# Designing a nanobody against a Pseudovibrio DUF3168 protein

The target is a DUF3168 domain-containing protein from an unclassified Pseudovibrio.

Target sequence: MTGYAVDLQRRLFNALIDAGSAAKSVIDHPSSDVKDDQYPFIVIGEWQTIPNDVTGAHGSYEYVDVHIWSRAHGQSETKEIIAKIYGNLHDADFAVEGLSSCFSFIESTRVMSDPDGNTRHGVITVKFHCRKA

Starting nanobody, numbered sequentially along the chain: QVQLQESGGGLVQPGGSLRLSCAASGSLSRFTDVGWYRQAPGKQRELVAAIIPGGVTIYADSVKGRFTISRDNAKNTVYLQMNSLKPEDTAVYYCTAFDLSVEKYYWGQGTQVTVSS

A model of the two together, with the target as the first chain:
């Protein structure tokens, strides 16, 4: 799966930039200091690969949690960002070089508050069904 | 049940340093978020520092540049290095870890940090 993992992450990053335009930034690498003016922001979380080969074709399910952090009062900003991501990624053709097919689905969405009550944490679980060329 | 145990608190003069440690009873790698909160007498508990998914760190404005959070998964330990301590840093410091799969925060018992001027 490493042969297209970088391309898949890059494609997801660009899709989140486009779909998450209400967010100030998308982070896909370690960052040591998130500034106040970066809220709301999106973080691409950890990936999980589950092989799904069929006779004559190699494939996988790729799962990733996408995290949204918001300091707006209430849940509306977080839910709006989720809705835009959902509209772009649910049941969508997610073309990636080197794959014969790749489709994205939203597996689940959640919104929680941090213990201090000042920050909302949205989580979107994205599933990609990938077939190799 | 996961248990978190803080250590390293104490009395220190302004400008001094302390290193807090938080030992987890289980594998630290199961948690998406780990961090430190603090609560001073008569005040609300506040976030101090956290490591969230993607290796991203968050710091309260009041501690940026002075405090550093880190984690050692091999030792199942979270650290908070506190430098240039000020009297306003006086609080009980709590270690926390978040398990996304059950949407639950786990908390330590807290360790007292006192910065005496």
């Amino acid at each position: 799966m490493t042969g297209y993992a970088v391309d898949l992450q890059r494609r997801l990053f660009n899709a989140l930039i486009d779909a998450g335009s209400a967010a100030k930034s998308v982070i896909d690498h370690p960052s040591s200091d998130v500034k106040d003016d970066q809220y709301p922001f999106i973080v691409i979380g950890e990936w999980q690969t589950i092989p799904n080969d069929v006779t004559g074709a190699h494939g996988s399910y790729e799962y990733v949690d996408v995290h949204i952090w918001s300091r707006a009062h209430g849940q509306s900003e977080t839910k709006e960002i989720i809705a835009k991501i959902y509209g772009n990624l649910h049941d969508a053709d997610f073309a990636v070089e080197g794959l014969s097919s790749c489709f994205s689905f939203i597996e689940s969405t959640r919104v929680m508050s941090d213990p201090d009550g000042n920050t909302r944490h949205g989580v979107i679980t994205v599933k990609f069904h990938c077939r190799k060329a | 049940q996961v248990q978190l145990q803080e250590s390293g608190g104490g009395l220190v003069q302004p400008g001094g340093s302390l290193r807090l440690s938080c030992a987890a009873s289980g594998s630290l790698s199961r948690f998406t978020d780990v961090g430190w909160y603090r609560q001073a007498p008569g005040k609300q508990r506040e976030l101090v520092a956290a490591i969230i998914p993607g290796g991203v760190t968050i710091y309260a404005d009041s501690v940026k540049g002075r405090f550093t959070i880190s984690r050692d998964n091999a030792k199942n330990t979270v650290y908070l290095q506190m430098n240039s301590l000020k009297p306003e840093d006086t609080a009980v410091y709590y270690c926390t870890a978040f398990d996304l799969s059950v949407e639950k925060y786990y908390w330590g018992q807290g360790t007292q940090v006192t910065v005496s001027s």

All structures and binding changes here come from computational prediction rather than lab measurement.

## Step 1: G55P and Y59D

With G55P and Y59D in CDR2, predicted affinity falls. Gly55 only grazes the target's Pro30 and Ser31, Tyr59 has no consistent partner, and the variant cannot be placed reliably. Proline may constrain the loop, or aspartate may be repelled by the target's acidic residues. Neither is kept.

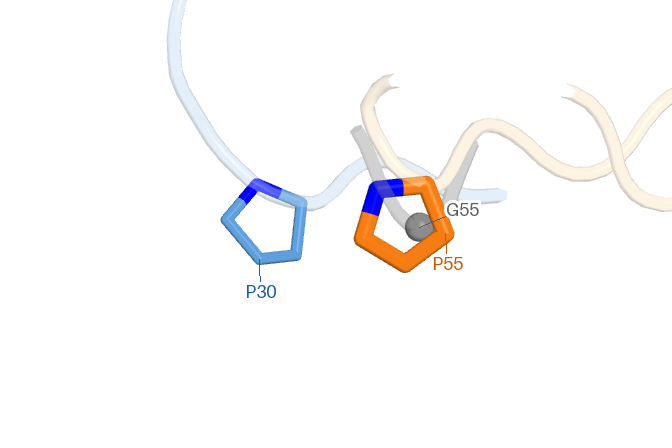
G55P near the target's Pro30, with the old side chain in gray, the new one in orange and target residues in blue. Only one of the repeated predictions is pictured each time, with dashes for its possible hydrogen bonds; only those that persist from model to model count as bonds in the text.

## Step 2: D33N

D33N, in CDR1, improves the modelled interface and joins the parent sequence. Asp33 only skims the target's Trp69 and His121, whereas Asn33 rests against Trp69. A neutral amide is probably easier to bury beside an aromatic ring than a carboxylate. Framework Lys64 also moves its salt bridge from the target's Asp33 to Asp36.

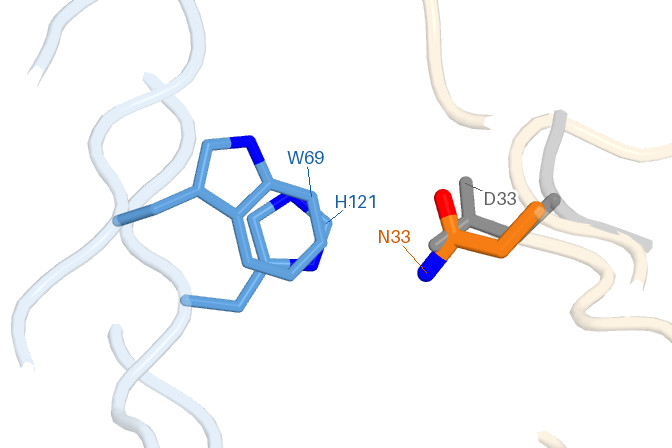
D33N beside the target's Trp69 and His121.

## Step 3: Y59F and L100A

Y59F in CDR2 and L100A in CDR3 together rank far lower and are dropped. In the parent sequence, Tyr59 touches the target's Asp33, and Leu100 lies against its Arg110, Met112 and Val123. The variant has no dependable pose. Alanine could leave a hydrophobic gap, though the missing tyrosine hydroxyl may also matter.

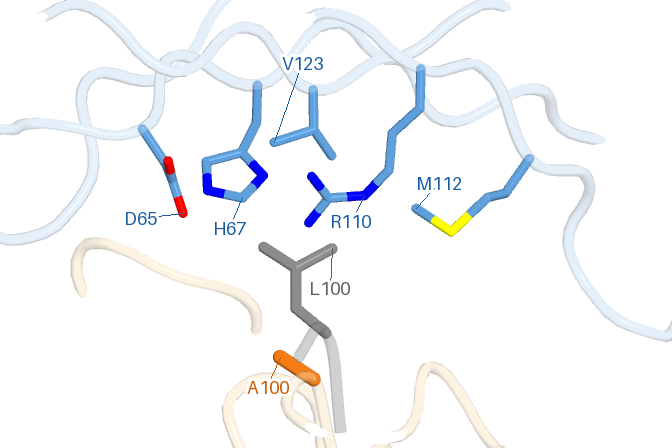
L100A with the target's Asp65, His67, Arg110, Met112 and Val123.

## Step 4: T57R and L100F

Pairing T57R in CDR2 with L100F makes predicted affinity fall sharply, so neither stays. Arg57 replaces threonine's hydrogen bond to the target's Asp33 with a salt bridge and adds backbone bonds, while Phe100 keeps leucine's three partners. Elsewhere, the binder's Tyr59 and Lys64 lose their contacts with target aspartates. The ring may fit poorly, but these mixed changes do not clearly explain the drop.

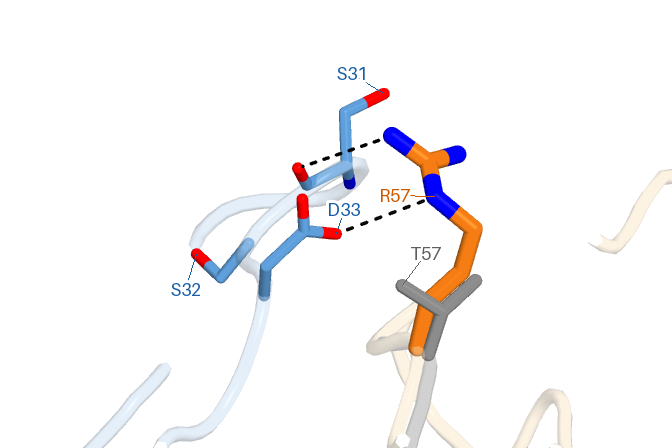
T57R alongside the target's Ser31, Ser32 and Asp33.

## Step 5: L100W

On its own, L100W is predicted to bind much more weakly and is discarded. Leucine's contacts with the target's Arg110, Met112 and Val123 give way to an uncertain binding mode. The rigid indole is plausibly too large for this spot on the target's strands.

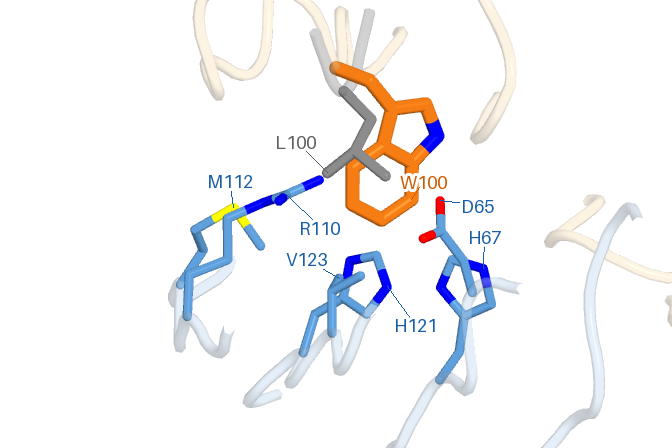
L100W among the target's Asp65, His67, Arg110, Met112, His121 and Val123.

## Step 6: I52L and F98Y

The modelled interface deteriorates badly with I52L in CDR2 and F98Y in CDR3, and both are set aside. Ile52 normally meets the target's Phe41 and Trp69, and Phe98 its Met112, but the variant yields no trustworthy arrangement. Altered branching or an added hydroxyl could each disturb these nonpolar contacts.

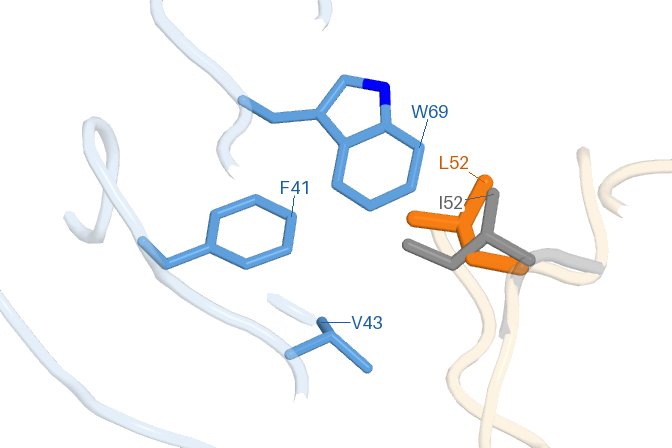
I52L next to the target's Phe41, Val43 and Trp69.

## Step 7: T57N

T57N leaves predicted affinity essentially unchanged, and the parent sequence stands. Like threonine, asparagine hydrogen-bonds to the target's Asp33 and pairs backbone to backbone with its Val34. One small polar residue seems to stand in for the other.

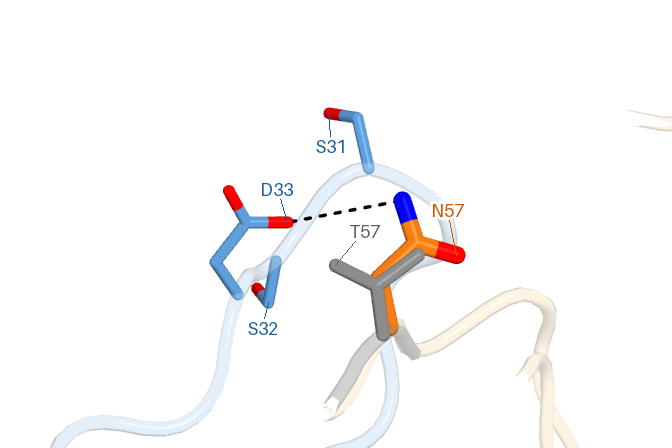
T57N with the target's Ser31, Ser32 and Asp33.

## Step 8: T57Y

The bulkier T57Y ranks about level with the parent sequence and is not adopted. Tyrosine loses the hydrogen bond to the target's Asp33 but keeps the Val34 backbone pairing, adds another with Ser31 and leans on Ser32. This target loop appears to accommodate quite different side chains.

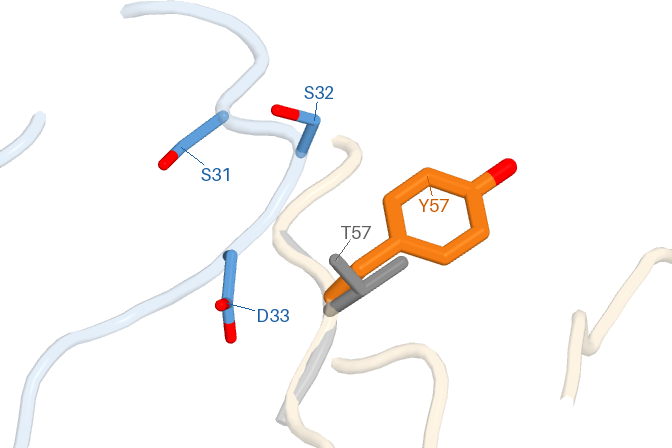
T57Y by the target's Ser31, Ser32 and Asp33.

## Step 9: G54M and I58K

With G54M and I58K, both in CDR2, predicted affinity rises, and the pair enters the parent sequence. Both original residues have only glancing contacts. Met54 now reaches the target's His29, Val43 and Gly45, while Lys58 hydrogen-bonds to its Tyr39 and forms a salt bridge with Asp114. Filling empty space and pairing charges could both help, and their shares cannot be separated.

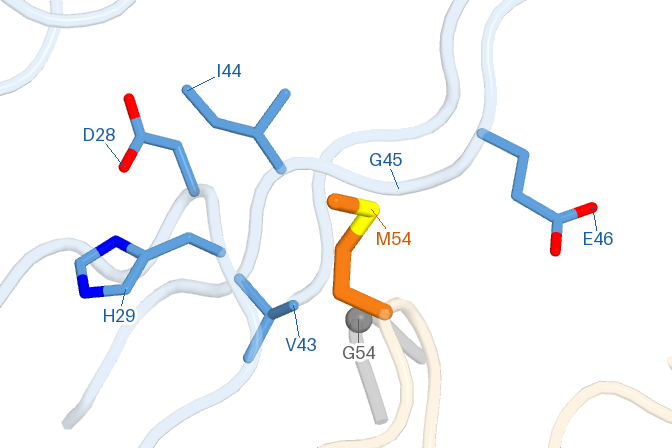
G54M near the target's Asp28, His29, Val43, Ile44, Gly45 and Glu46.

## Step 10: I52L and M54G

Combining I52L with the reversion M54G sends predicted affinity down steeply, and neither is retained. Leu52 still meets the target's Phe41 and Trp69, but Gly54 cannot replace methionine's packing, and the binder's Lys58 loses its salt bridge. This fits a useful role for Met54, although Leu52 may share the blame.

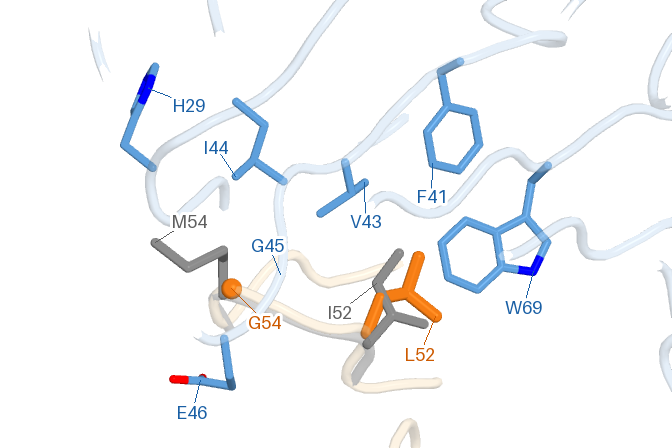
M54G and I52L with the target's His29, Phe41, Val43, Gly45 and Trp69.

## Step 11: I52L and G55Y

When I52L comes with G55Y in CDR2, the design ranks lower and is dropped. Leu52 keeps isoleucine's aromatic partners, and Tyr55 merely brushes the target's Ser31, where glycine had no regular contact. The contacts give no clear cause, though the loop may prefer glycine's flexibility.

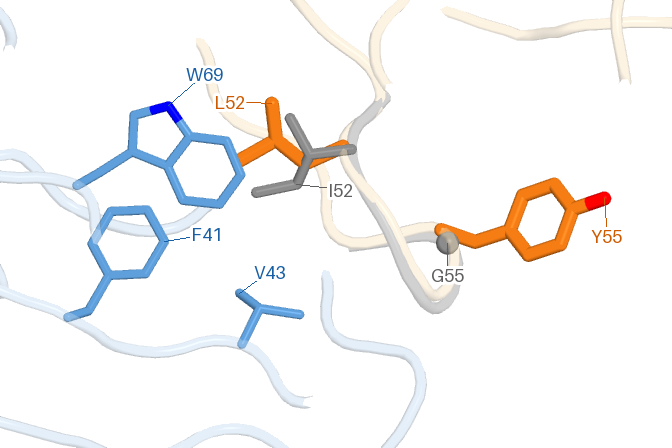
I52L and G55Y, shown with the target's Phe41, Val43 and Trp69.

## Step 12: P53A

Predicted affinity decreases with P53A in CDR2, so proline stays. Pro53 touches the target's His67 and Trp69, while alanine reaches only His67. New contacts from neighboring binder residues do not compensate, suggesting that proline's ring supplies useful packing, loop rigidity or both.

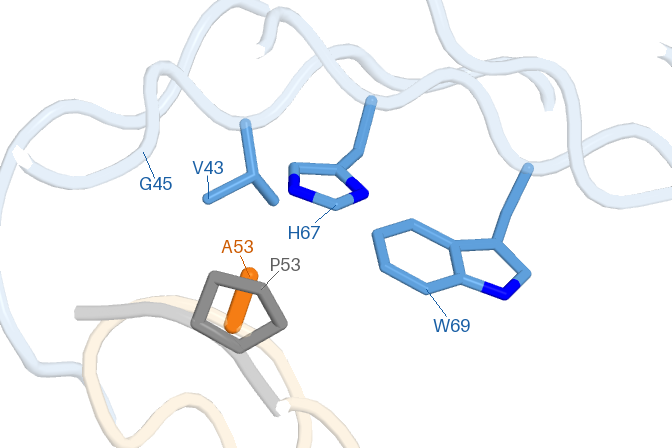
P53A facing the target's Val43, Gly45, His67 and Trp69.

## Step 13: L100Y

L100Y ranks far below the parent sequence and is rejected. Tyrosine touches the target's His67 instead of Arg110, Met112 and Val123, and the binder's Met54 loses contact with the target's Val43. Together with the earlier variants, this suggests a site suited to a medium-sized aliphatic side chain.

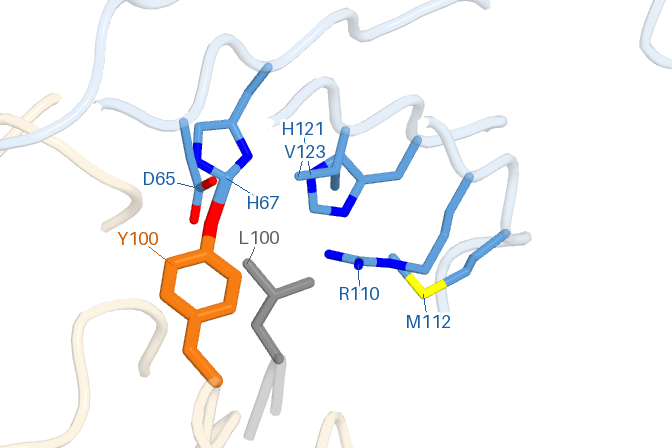
L100Y amid the target's Asp65, His67, Arg110, Met112, His121 and Val123.

## Step 14: T57V and E103V

With T57V in CDR2 and E103V in CDR3, the binder is predicted to bind far more weakly, and neither carries forward. Val57 preserves the backbone pairing with the target's Val34 and adds one with Ser31. Val103 touches the target's Arg110, whereas glutamate lay against Met112. Losing a negative charge near that arginine is a plausible cause, but neither substitution is tested alone.

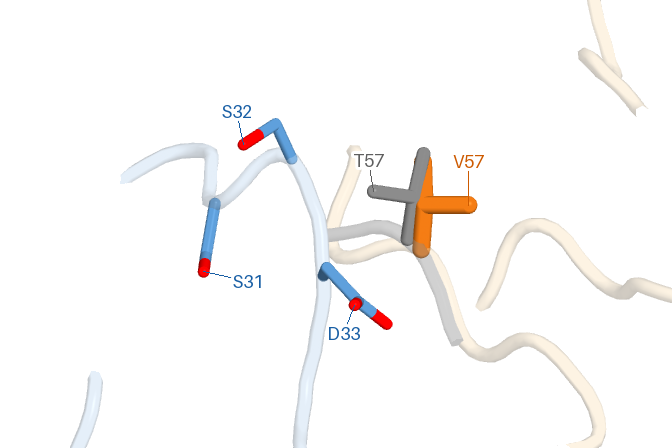
T57V beside the target's Ser31, Ser32 and Asp33.

## Step 15: Y105V

Y105V, in CDR3, makes the modelled interface deteriorate severely, so tyrosine remains. Tyr105 hydrogen-bonds to the target's Asp114 and sits against Pro115, while the valine variant has no convincing pose. Valine lacks both the hydroxyl and the flat ring that probably secure this target loop.

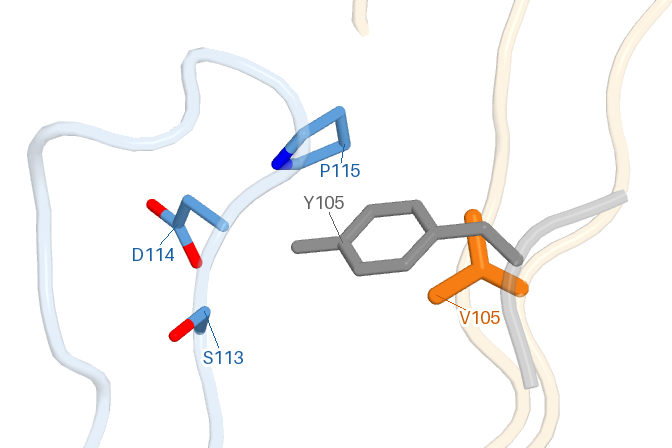
Y105V, overlaid on the parent sequence's pose, with the target's Ser113, Asp114 and Pro115.

## Step 16: L28I and F98L

Predicted affinity increases with L28I in CDR1 and F98L in CDR3, and both join the parent sequence. Position 28 has no lasting target contact before or after. Leu98 meets the target's Met112 just as phenylalanine did, while the binder's Leu100 loses touch with the target's Arg110. The contacts leave the gain unexplained, though a smaller residue at 98 might fit more comfortably.

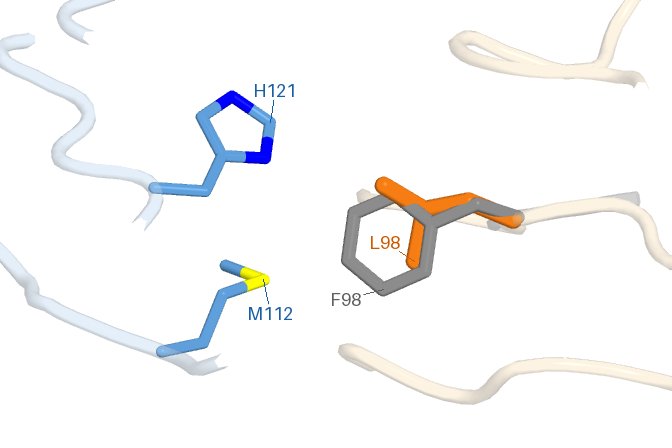
F98L near the target's Met112 and His121.

## Step 17: I52L and G55Y

Repeated on the updated parent sequence, I52L and G55Y rank lower and are left out. Leu52 retains the target's Phe41 and Trp69, and Tyr55 only skims its Ser31. The binder's Asn33 gains a hydrogen bond to the target's His121, but Lys58 leaves the target's Phe41 and approaches its like-charged Arg71, which may be unfavorable.

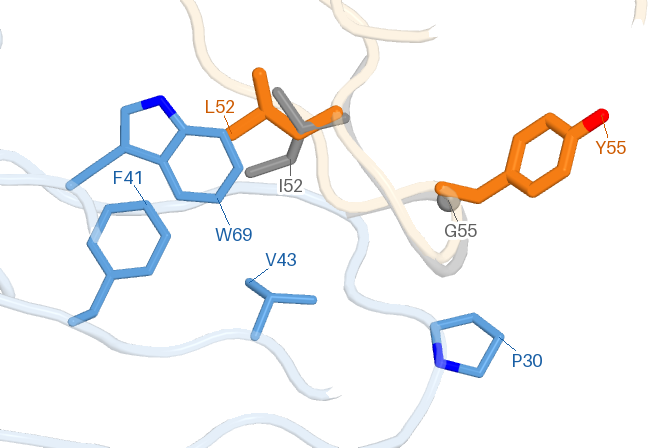
I52L and G55Y with the target's Pro30, Phe41, Val43 and Trp69.

## What the target wants

The best design comes from step 16 and carries L28I, D33N, G54M, I58K and F98L. It ranks far higher than the starting nanobody, and its interface is predicted with confidence.

Final sequence: QVQLQESGGGLVQPGGSLRLSCAASGSISRFTNVGWYRQAPGKQRELVAAIIPMGVTKYADSVKGRFTISRDNAKNTVYLQMNSLKPEDTAVYYCTALDLSVEKYYWGQGTQVTVSS

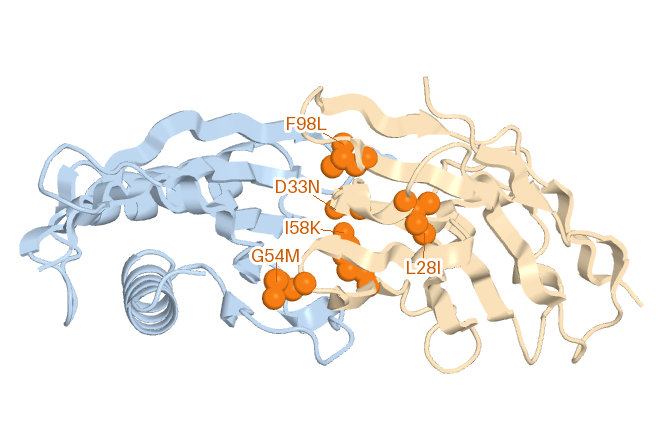
The final complex, with the target in pale blue, the binder in pale orange and side chains that differ from the start as orange spheres.

The predictions favor nonpolar side chains against the target's strands. In CDR2, Ile52 covers the target's Phe41 and Trp69, Pro53 its His67 and Trp69, and Met54 its Val43 and Gly45. In CDR3, Leu98 and Leu100 surround the target's Met112, with Leu100 also reaching Val123.

Around this core, they favor matched polar groups. The binder's Lys58 and Tyr105 engage the target's Asp114, and its Glu103 pairs with the target's Arg110. Tyr105 and framework Tyr37 and Trp107 enclose the target's Pro115. Binder position 33 does better with neutral asparagine than aspartate, while position 57 bonds through its backbone and accepts threonine, asparagine or tyrosine.

The clearest things to avoid, according to the predictions, are tryptophan or tyrosine at binder position 100, valine at 105 and alanine at 53. Every variant with leucine at 52, a replacement for Gly55 or valine at 103 also ranks lower, although those substitutions are only ever tested alongside others.